# Nanobody design review: ferredoxin-thioredoxin reductase

The target was the catalytic chain of ferredoxin-thioredoxin reductase from Synechocystis sp.

Target sequence: MTSSDTQNNKTLAAMKNFAEQYAKRTDTYFCSDLSVTAVVIEGLARHKEELGSPLCPCRHYEDKEAEVKNTFWNCPCVPMRERKECHCMLFLTPDNDFAGDAQDIPMETLEEVKASMA

Starting nanobody, numbered sequentially: EVQLLESGGGEVQPGGSLRLSCAASGFSIILSAVSWYRQAPGKQREWVSVIRLADITQYAESVKGRFTISRDNAKNTLYLQMSSLRAEDTAVYYCAKGARADGGGGLYEVEYWGQGTLVTVKP

Modelled complex:
């Protein structure tokens, strides 16, 4: 692995750990299809590396630096913190049709998705 | 700049098939909810199908089992495979990007529309 890959994997692991802990804290679950979870976590890690903050990867922004400073869409975003409303389908309430039963995701799954997105 | 460019419309006989395409630029379709809508003459625009993160799909009841939404992430392109076409499927078909990746909000949460492609199913 190159030095860049090692740093990216540390950020990916950090975002994985954040997502798992936050799901448990909020009694929310990952999607029944963990590939959704993996794509979103990789996106959070990419934004963390590029912008310094885990700006929601599932929205279009005209100015990402401005949005990071605004904080509203930095994960966990305001809709998620206030209403458990995650537009990325990362944190789903048990009554959501797409909610699975997992609050953990294997690191190997994240690495596979990252490689396929490259 | 976000763009959605539909193609693949045309005339077809009842029971026939067509494949619609929508080339997307300015955003990543893998991290989005992208949809097909259609509008028949004199009617309101109606939702047809959506594909969300990780190819999670949903269809309007009227097209379920006949239409298949898909995407090619490498080409950033959305597809609608239509089969067993009927006269009532005649419409202009629009590609749409929703503001929410979960597809919530429906028609009122569409951020960007394509210009549309006409599908005519002859009576």
């Amino acid at each position: 692995m190159t030095s860049s890959d090692t740093q990216n994997n540390k950020t990916l692991a950090a975002m994985k750990n954040f997502a798992e802990q936050y799901a448990k804290r909020t009694d929310t679950y990952f999607c029944s299809d963990l590939s959704v979870t993996a794509v979103v976590i990789e996106g959070l890690a990419r934004h963390k590396e590029e912008l310094g903050s885990p700006l929601c990867p599932c929205r279009h922004y005209e100015d990402k630096e401005a949005e990071v400073k605004n904080t509203f869409w930095n994960c966990p975003c305001v809709p998620m913190r206030e209403r458990k409303e995650c537009h990325c389908m990362l944190f789903l309430t048990p009554d959501n049709d797409f909610a699975g039963d997992a609050q953990d995701i294997p690191m190997e799954t994240l690495e596979e998705v990252k490689a396929s997105m490259a | 700049e976000v763009q959605l460019l539909e193609s693949g419309g045309g005339e077809v006989q009842p029971g026939g098939s067509l494949r619609l395409s929508c080339a997307a630029s300015g955003f990543s379709i893998i991290l989005s909810a992208v949809s097909w809508y259609r509008q028949a003459p004199g009617k309101q625009r109606e939702w047809v199908s959506v594909i969300r993160l990780a190819d999670i799909t949903q269809y309007a009841e009227s097209v379920k089992g006949r239409f298949t939404i898909s995407r090619d992430n490498a080409k950033n392109t959305l597809y609608l495979q239509m089969s067993s076409l009927r006269a009532e499927d005649t419409a202009v078909y629009y590609c749409a990007k929703g503001a929410r990746a979960d597809g919530g909000g429906g028609l009122y949460e569409v951020e960007y529309w394509g210009q549309g492609t006409l599908v005519t199913v002859k009576p």

All structures and binding effects described here were predicted by computation, not measured.

## R52M, R100Y and D102Y

These mutations replaced the binder's Arg52 in CDR2 and Arg100 and Asp102 in CDR3. Their contacts were unknown because the starting design had no reliable pose. The variant probably bound less strongly, according to the prediction. It could not be placed reliably either, so no contacts explained the loss.

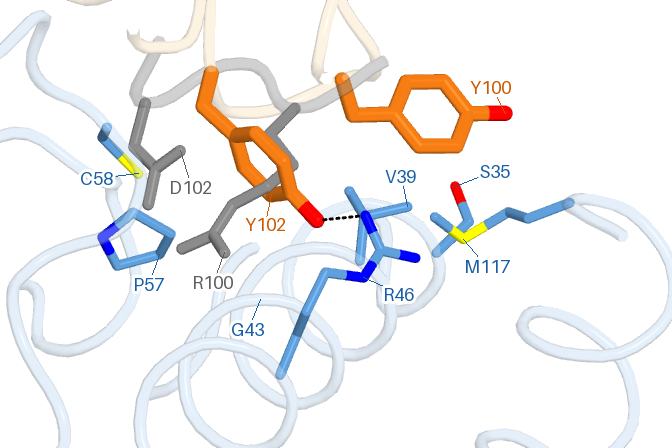
D102Y and R100Y near target Val39, Arg46 and Pro57, with the old binder overlaid on the new pose (old side chains gray, new orange, target blue). Each close-up shows one of several predicted models, with close polar atoms joined by dashes; only those that persist from model to model count as bonds in the text.

## A99E

This mutation made the binder's Ala99 in CDR3 acidic, with no known contacts to go on. With it applied, binding was predicted to go down. The pose remained uncertain, and the starting design stayed the incumbent.

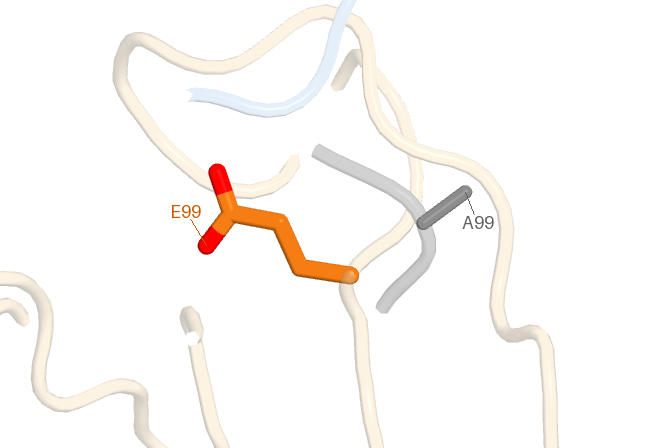
A99E, with the old binder overlaid on the new pose and no target residue close enough to draw.

## L31Y, V34L and I56L

The binder's Leu31 and Val34 in CDR1 and Ile56 in CDR2 likewise had no established partners. When it came to these mutations, predicted binding got far better, and the variant became the incumbent.

A defined pose emerged. Binder Tyr31 lay against target Val39, Gly43, Pro57, Cys58 and Met117 and hydrogen-bonded to Glu42. Binder Leu56 met target Asp33, Val36 and Phe98, while binder Leu34 made no lasting contact. Tyrosine plausibly suited a largely nonpolar patch with a polar rim, although the three effects were not separated.

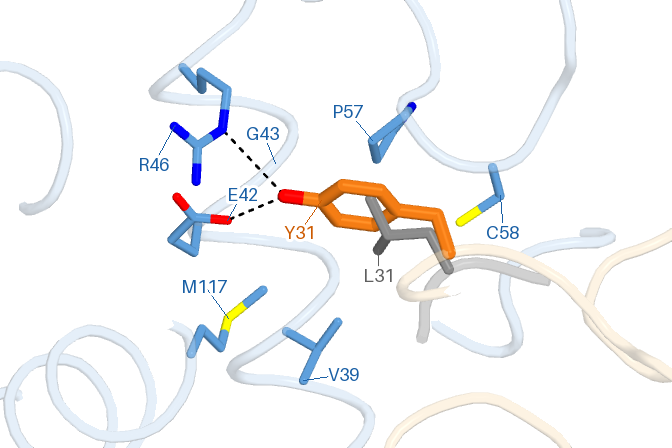
L31Y among target Val39, Glu42, Gly43, Arg46, Pro57, Cys58 and Met117.

## I30V, L53I and R100Y

Binder Ile30 had grazed target Met117, binder Leu53 had rested on target Val36, Cys58 and Cys88, and binder Arg100 on target His87. With these mutations, affinity was expected to stay about level, and the incumbent stood.

The new Val30 remained peripheral, Ile53 lay on target Val36 and Val39, and binder Tyr100 reached target Arg59 as well as His87. Gains and losses may have cancelled.

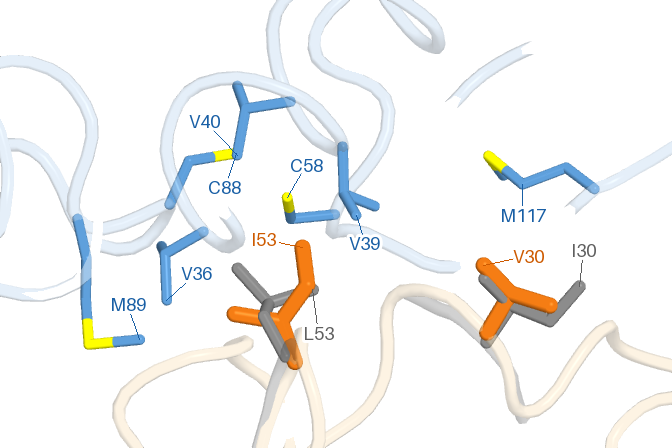
L53I and I30V near target Val36, Val39, Cys58, Cys88 and Met117.

## G98D, A99E and G104R

In the binder's CDR3, Gly98 and Gly104 had lacked stable contacts, and Ala99 had brushed target Cys58 and Arg59. The variant was predicted to bind slightly more strongly and became the incumbent.

Binder Arg104 formed a salt bridge with target Asp97, hydrogen-bonded to Asn96 and leaned on Phe98. Binder Asp98 made no lasting contact, and Glu99 only grazed target Arg59. A backbone hydrogen bond between binder Ala101 and target His87 disappeared, perhaps offsetting part of the gain.

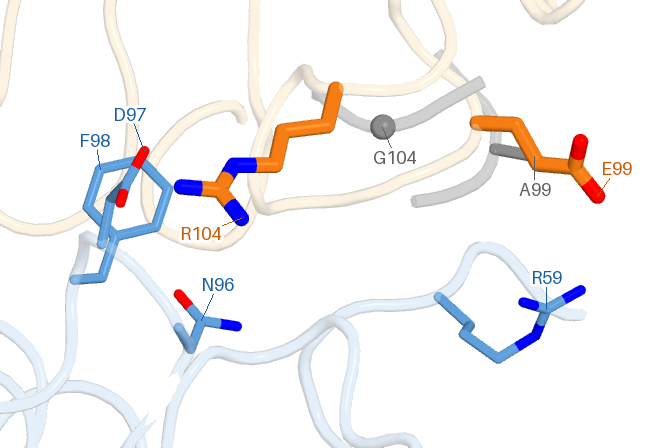
G104R and A99E with target Arg59, Asn96, Asp97 and Phe98.

## I30V and R100Y

Binder Ile30 had skimmed target Val39 and Met117, while binder Arg100 had rested on target His87. With both mutations applied, predicted binding stayed about flat, and neither was kept.

Both replacements retained their partners. Binder Asp102 gained a hydrogen bond to target His87, but binder Leu53 left target Cys58 and Cys88, possibly an even trade.

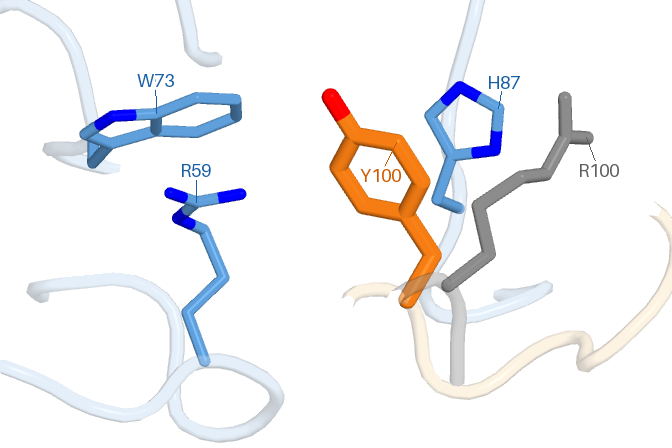
R100Y with target Arg59, Trp73 and His87.

## Y31F, L56R and R100F

Binder Tyr31 had hydrogen-bonded to target Glu42 and Arg46. Binder Leu56 had covered target Asp33, Val36 and Phe98, and binder Arg100 had met target His87. For this combination, modelled binding got worse, and the incumbent stood.

Binder Phe31 kept the ring's packing but, lacking a hydroxyl, lost both hydrogen bonds. Binder Arg56 formed a salt bridge with target Asp33 but left Val36 and Phe98, while binder Phe100 stayed on target His87. The losses at either 31 or 56 could have outweighed the new charge pair.

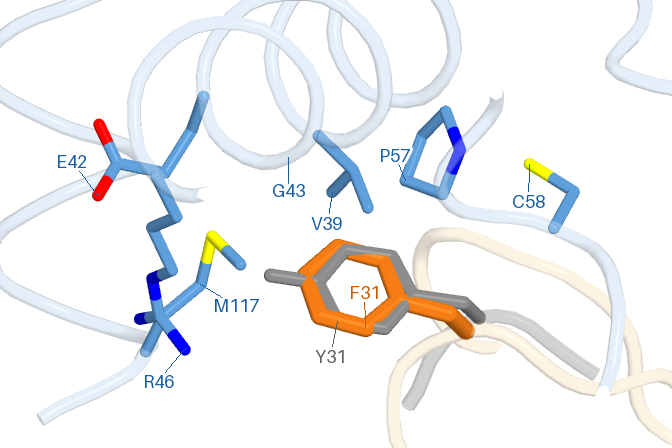
Y31F with target Val39, Glu42, Arg46 and Pro57.

## Y31S, A54L and R100Y

Binder Tyr31 had filled the patch around target Val39 and Pro57, binder Ala54 had sat against target Ser35 and Val36, and binder Arg100 against target His87. After these mutations, affinity was expected to decrease sharply, and the variant was dropped.

No dependable pose remained. Serine may have been too small to replace the ring, or leucine too bulky for the alanine's place.

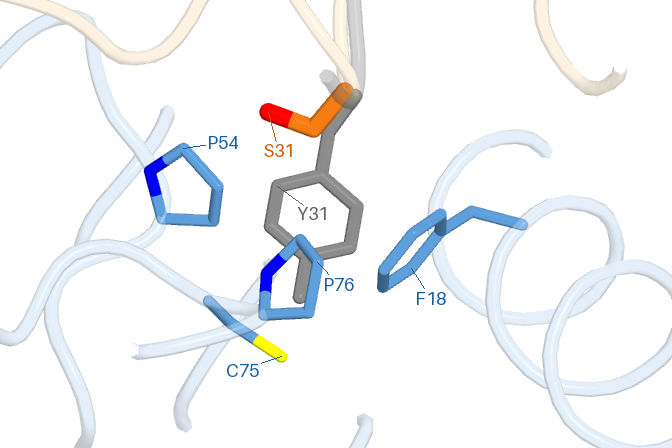
Y31S near target Phe18, Pro54, Cys75 and Pro76, with the old binder overlaid on the new pose.

## R104N

Binder Arg104 had engaged the target loop of Asn96, Asp97 and Phe98. The R104N variant was predicted to bind less strongly and was set aside.

Binder Asn104 merely brushed target Phe98, and binder Tyr31 lost its hold on target Arg46. This single mutation suggested that arginine's reach and positive charge mattered beside the acidic loop.

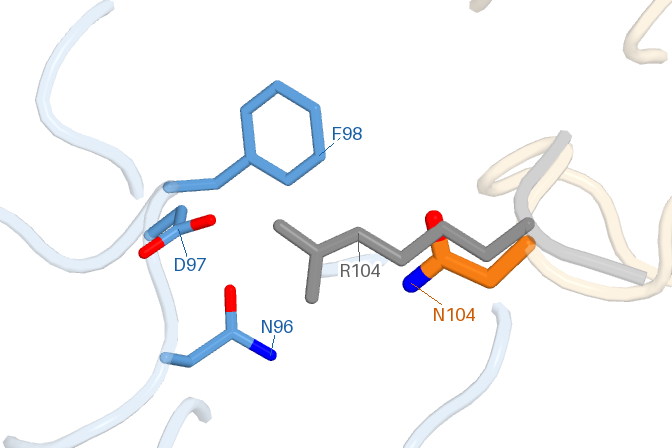
R104N with target Asn96, Asp97 and Phe98.

## I30V and G106S

Binder Ile30 had lightly touched target Val39 and Met117, and binder Gly106 in CDR3 had no stable partner. With these mutations applied, predicted binding went up, making this the incumbent.

Neither position changed its contacts. Elsewhere, binder Arg100 gained a hydrogen bond to target His87, and binder Asp102 settled against the same histidine. Serine may have steadied CDR3 by replacing a flexible glycine, but its effect was not isolated.

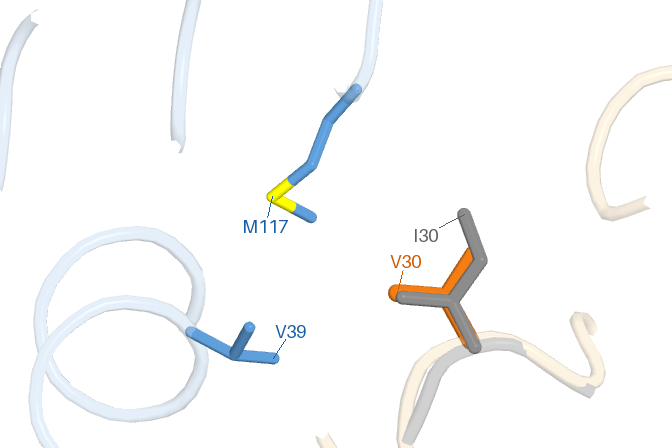
I30V with target Val39 and Met117.

## Y31L, E99I and R104G

Binder Tyr31 had held its patch and both hydrogen bonds, while binder Glu99 and Arg104 had formed salt bridges with target Arg59 and Asp97, respectively. When it came to replacing all three, computed binding got far worse, and the incumbent stood.

Binder Leu31 retained only target Val39 and Pro57, binder Ile99 grazed target Cys58 and Arg59, and binder Gly104 had no lasting contact. Losing the ring, its hydrogen bonds and both salt bridges probably explained the drop.

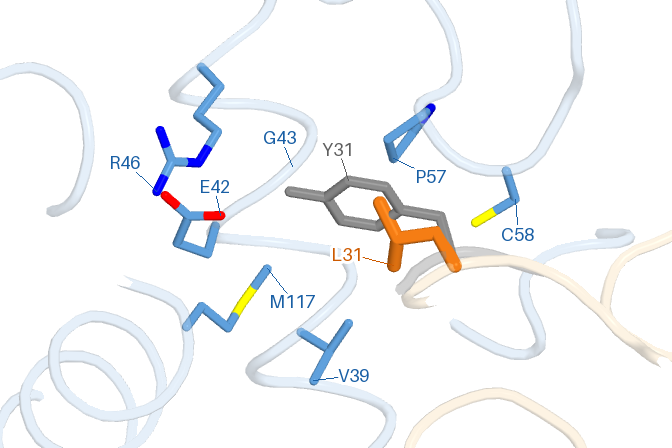
Y31L with target Val39, Glu42, Arg46 and Pro57.

## R100Y and Y108E

Binder Arg100 had rested on and hydrogen-bonded to target His87, whereas binder Tyr108 had no stable contact. With this pair, predicted affinity roughly stayed put, and neither mutation was kept.

Binder Tyr100 kept the packing but lost the hydrogen bond, while binder Asp102 gained one to target His87, perhaps compensating. Binder Glu108 found no steady partner.

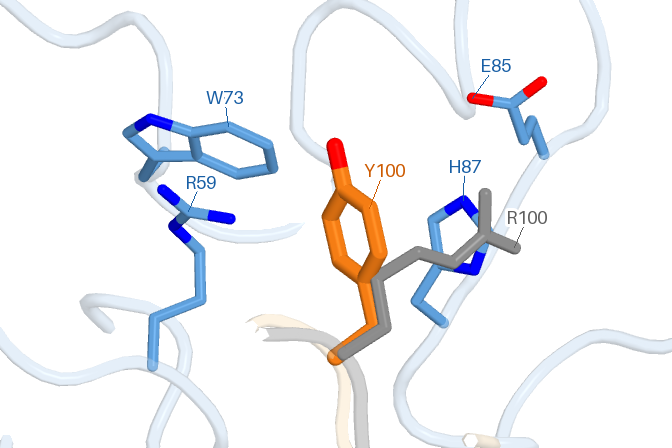
R100Y with target Arg59, Trp73, Glu85 and His87.

## Y31L, L53I and R100Y

Binder Tyr31 had bridged the target's Glu42 helix and Pro57 loop, while binder Leu53 and Arg100 had touched target Cys58 and His87, respectively. The variant was predicted to bind far less strongly and was discarded.

It could not be placed reliably. Because L53I and R100Y had been tolerated together earlier, losing the tyrosine was the likeliest cause.

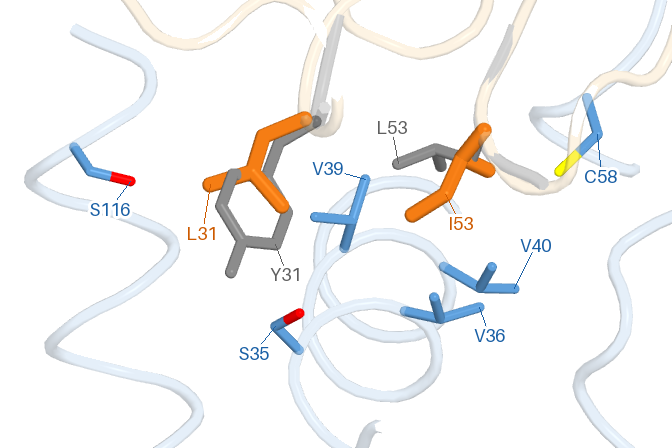
Y31L and L53I near target Val36, Val39 and Cys58, with the old binder overlaid on the new pose.

## L53P, Q58S and R100Y

Binder Leu53 and Arg100 had contacted target Cys58 and His87, respectively, and binder Gln58 had no lasting partner. With these mutations applied, binding was expected to go down, and the incumbent stood.

Binder Pro53 only skimmed target Val36, Val39 and Met89. Binder Ser58 stayed unengaged, Tyr100 remained on target His87, and binder Arg104 lost target Asp97 and Phe98. Proline may have packed poorly or distorted CDR2, though it was not tested alone.

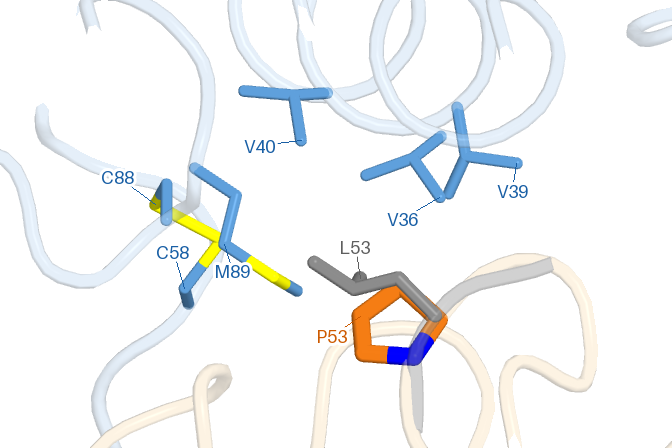
L53P with target Val36, Val39, Cys58 and Met89.

## L53I

Binder Leu53 had rested against target Cys58. For L53I alone, predicted binding got slightly better, and the variant became the incumbent.

Binder Ile53 lay on target Val36 and Val39 instead, and binder Leu56 regained target Val36. Branching closer to the backbone may have fitted this nonpolar helix face a little better.

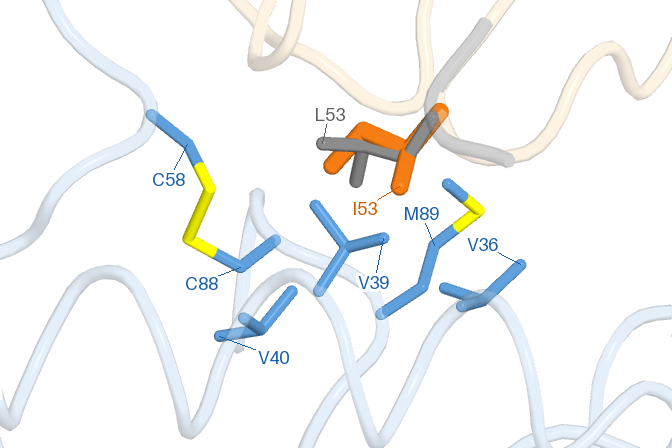
L53I with target Val36, Val39, Val40 and Cys58.

## I53W, L56K and D102S

Binder Ile53 had covered target Val36 and Val39, and binder Leu56 had met target Asp33, Val36 and Phe98. Binder Asp102 had touched target His87 and Met89, sharing a backbone hydrogen bond with the histidine. After these mutations, affinity was expected to decrease greatly, and the incumbent stood.

No trustworthy pose remained to explain the loss. Tryptophan's bulk or lysine's charge may have been unsuited to the target's valines, and serine may have unsettled CDR3.

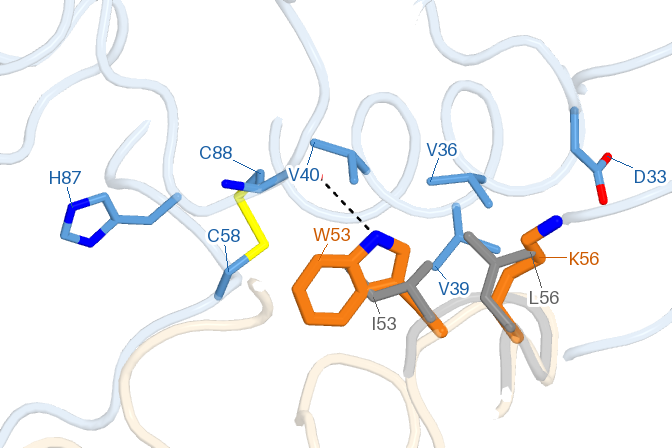
I53W and L56K with target Asp33, Val36, Val39 and Cys58.

## The resulting design

The best design carried I30V, L31Y, V34L, L53I, I56L, G98D, A99E, G104R and G106S. It had a confidently modelled interface and was predicted to bind far better than the start.

Final sequence: EVQLLESGGGEVQPGGSLRLSCAASGFSIVYSALSWYRQAPGKQREWVSVIRIADLTQYAESVKGRFTISRDNAKNTLYLQMSSLRAEDTAVYYCAKDERADGRGSLYEVEYWGQGTLVTVKP

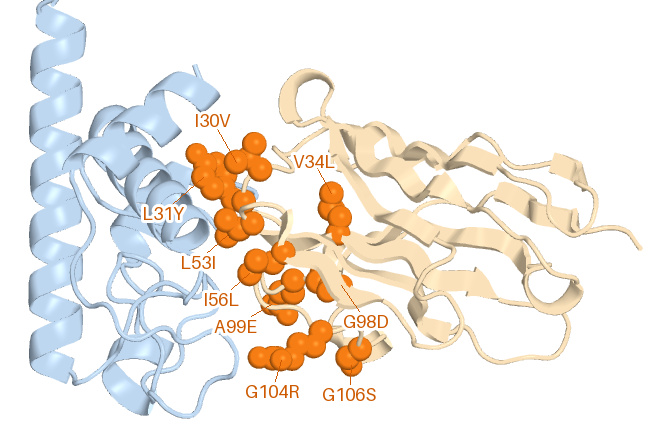
The final complex, with the target pale blue, the binder pale orange and the mutated side chains as orange spheres.

## What the target wanted from a binder

Above all, the predictions favored tyrosine at binder position 31, with its ring against target Val39, Gly43 and Pro57 and hydrogen bonds to Glu42 and Arg46. In the binder's CDR2, they favored modest nonpolar side chains (Ile53, Ala54 and Leu56) around target Val36, with binder Arg52 lying on target Met89 and Phe98.

In CDR3, they favored a long positive side chain at 104, facing target Asp97. Binder Glu99 paired with target Arg59, although A99E alone had lowered predicted binding in the starting design. Binder Arg100 and Asp102 held target His87, and no variant with an aromatic residue at 100 improved on its incumbent.

The predictions argued against replacing the binder's Tyr31 or shortening and neutralizing its Arg104. Proline or tryptophan at binder position 53, leucine at 54 and positive charge at 56 also looked best avoided, though each was seen only alongside other mutations.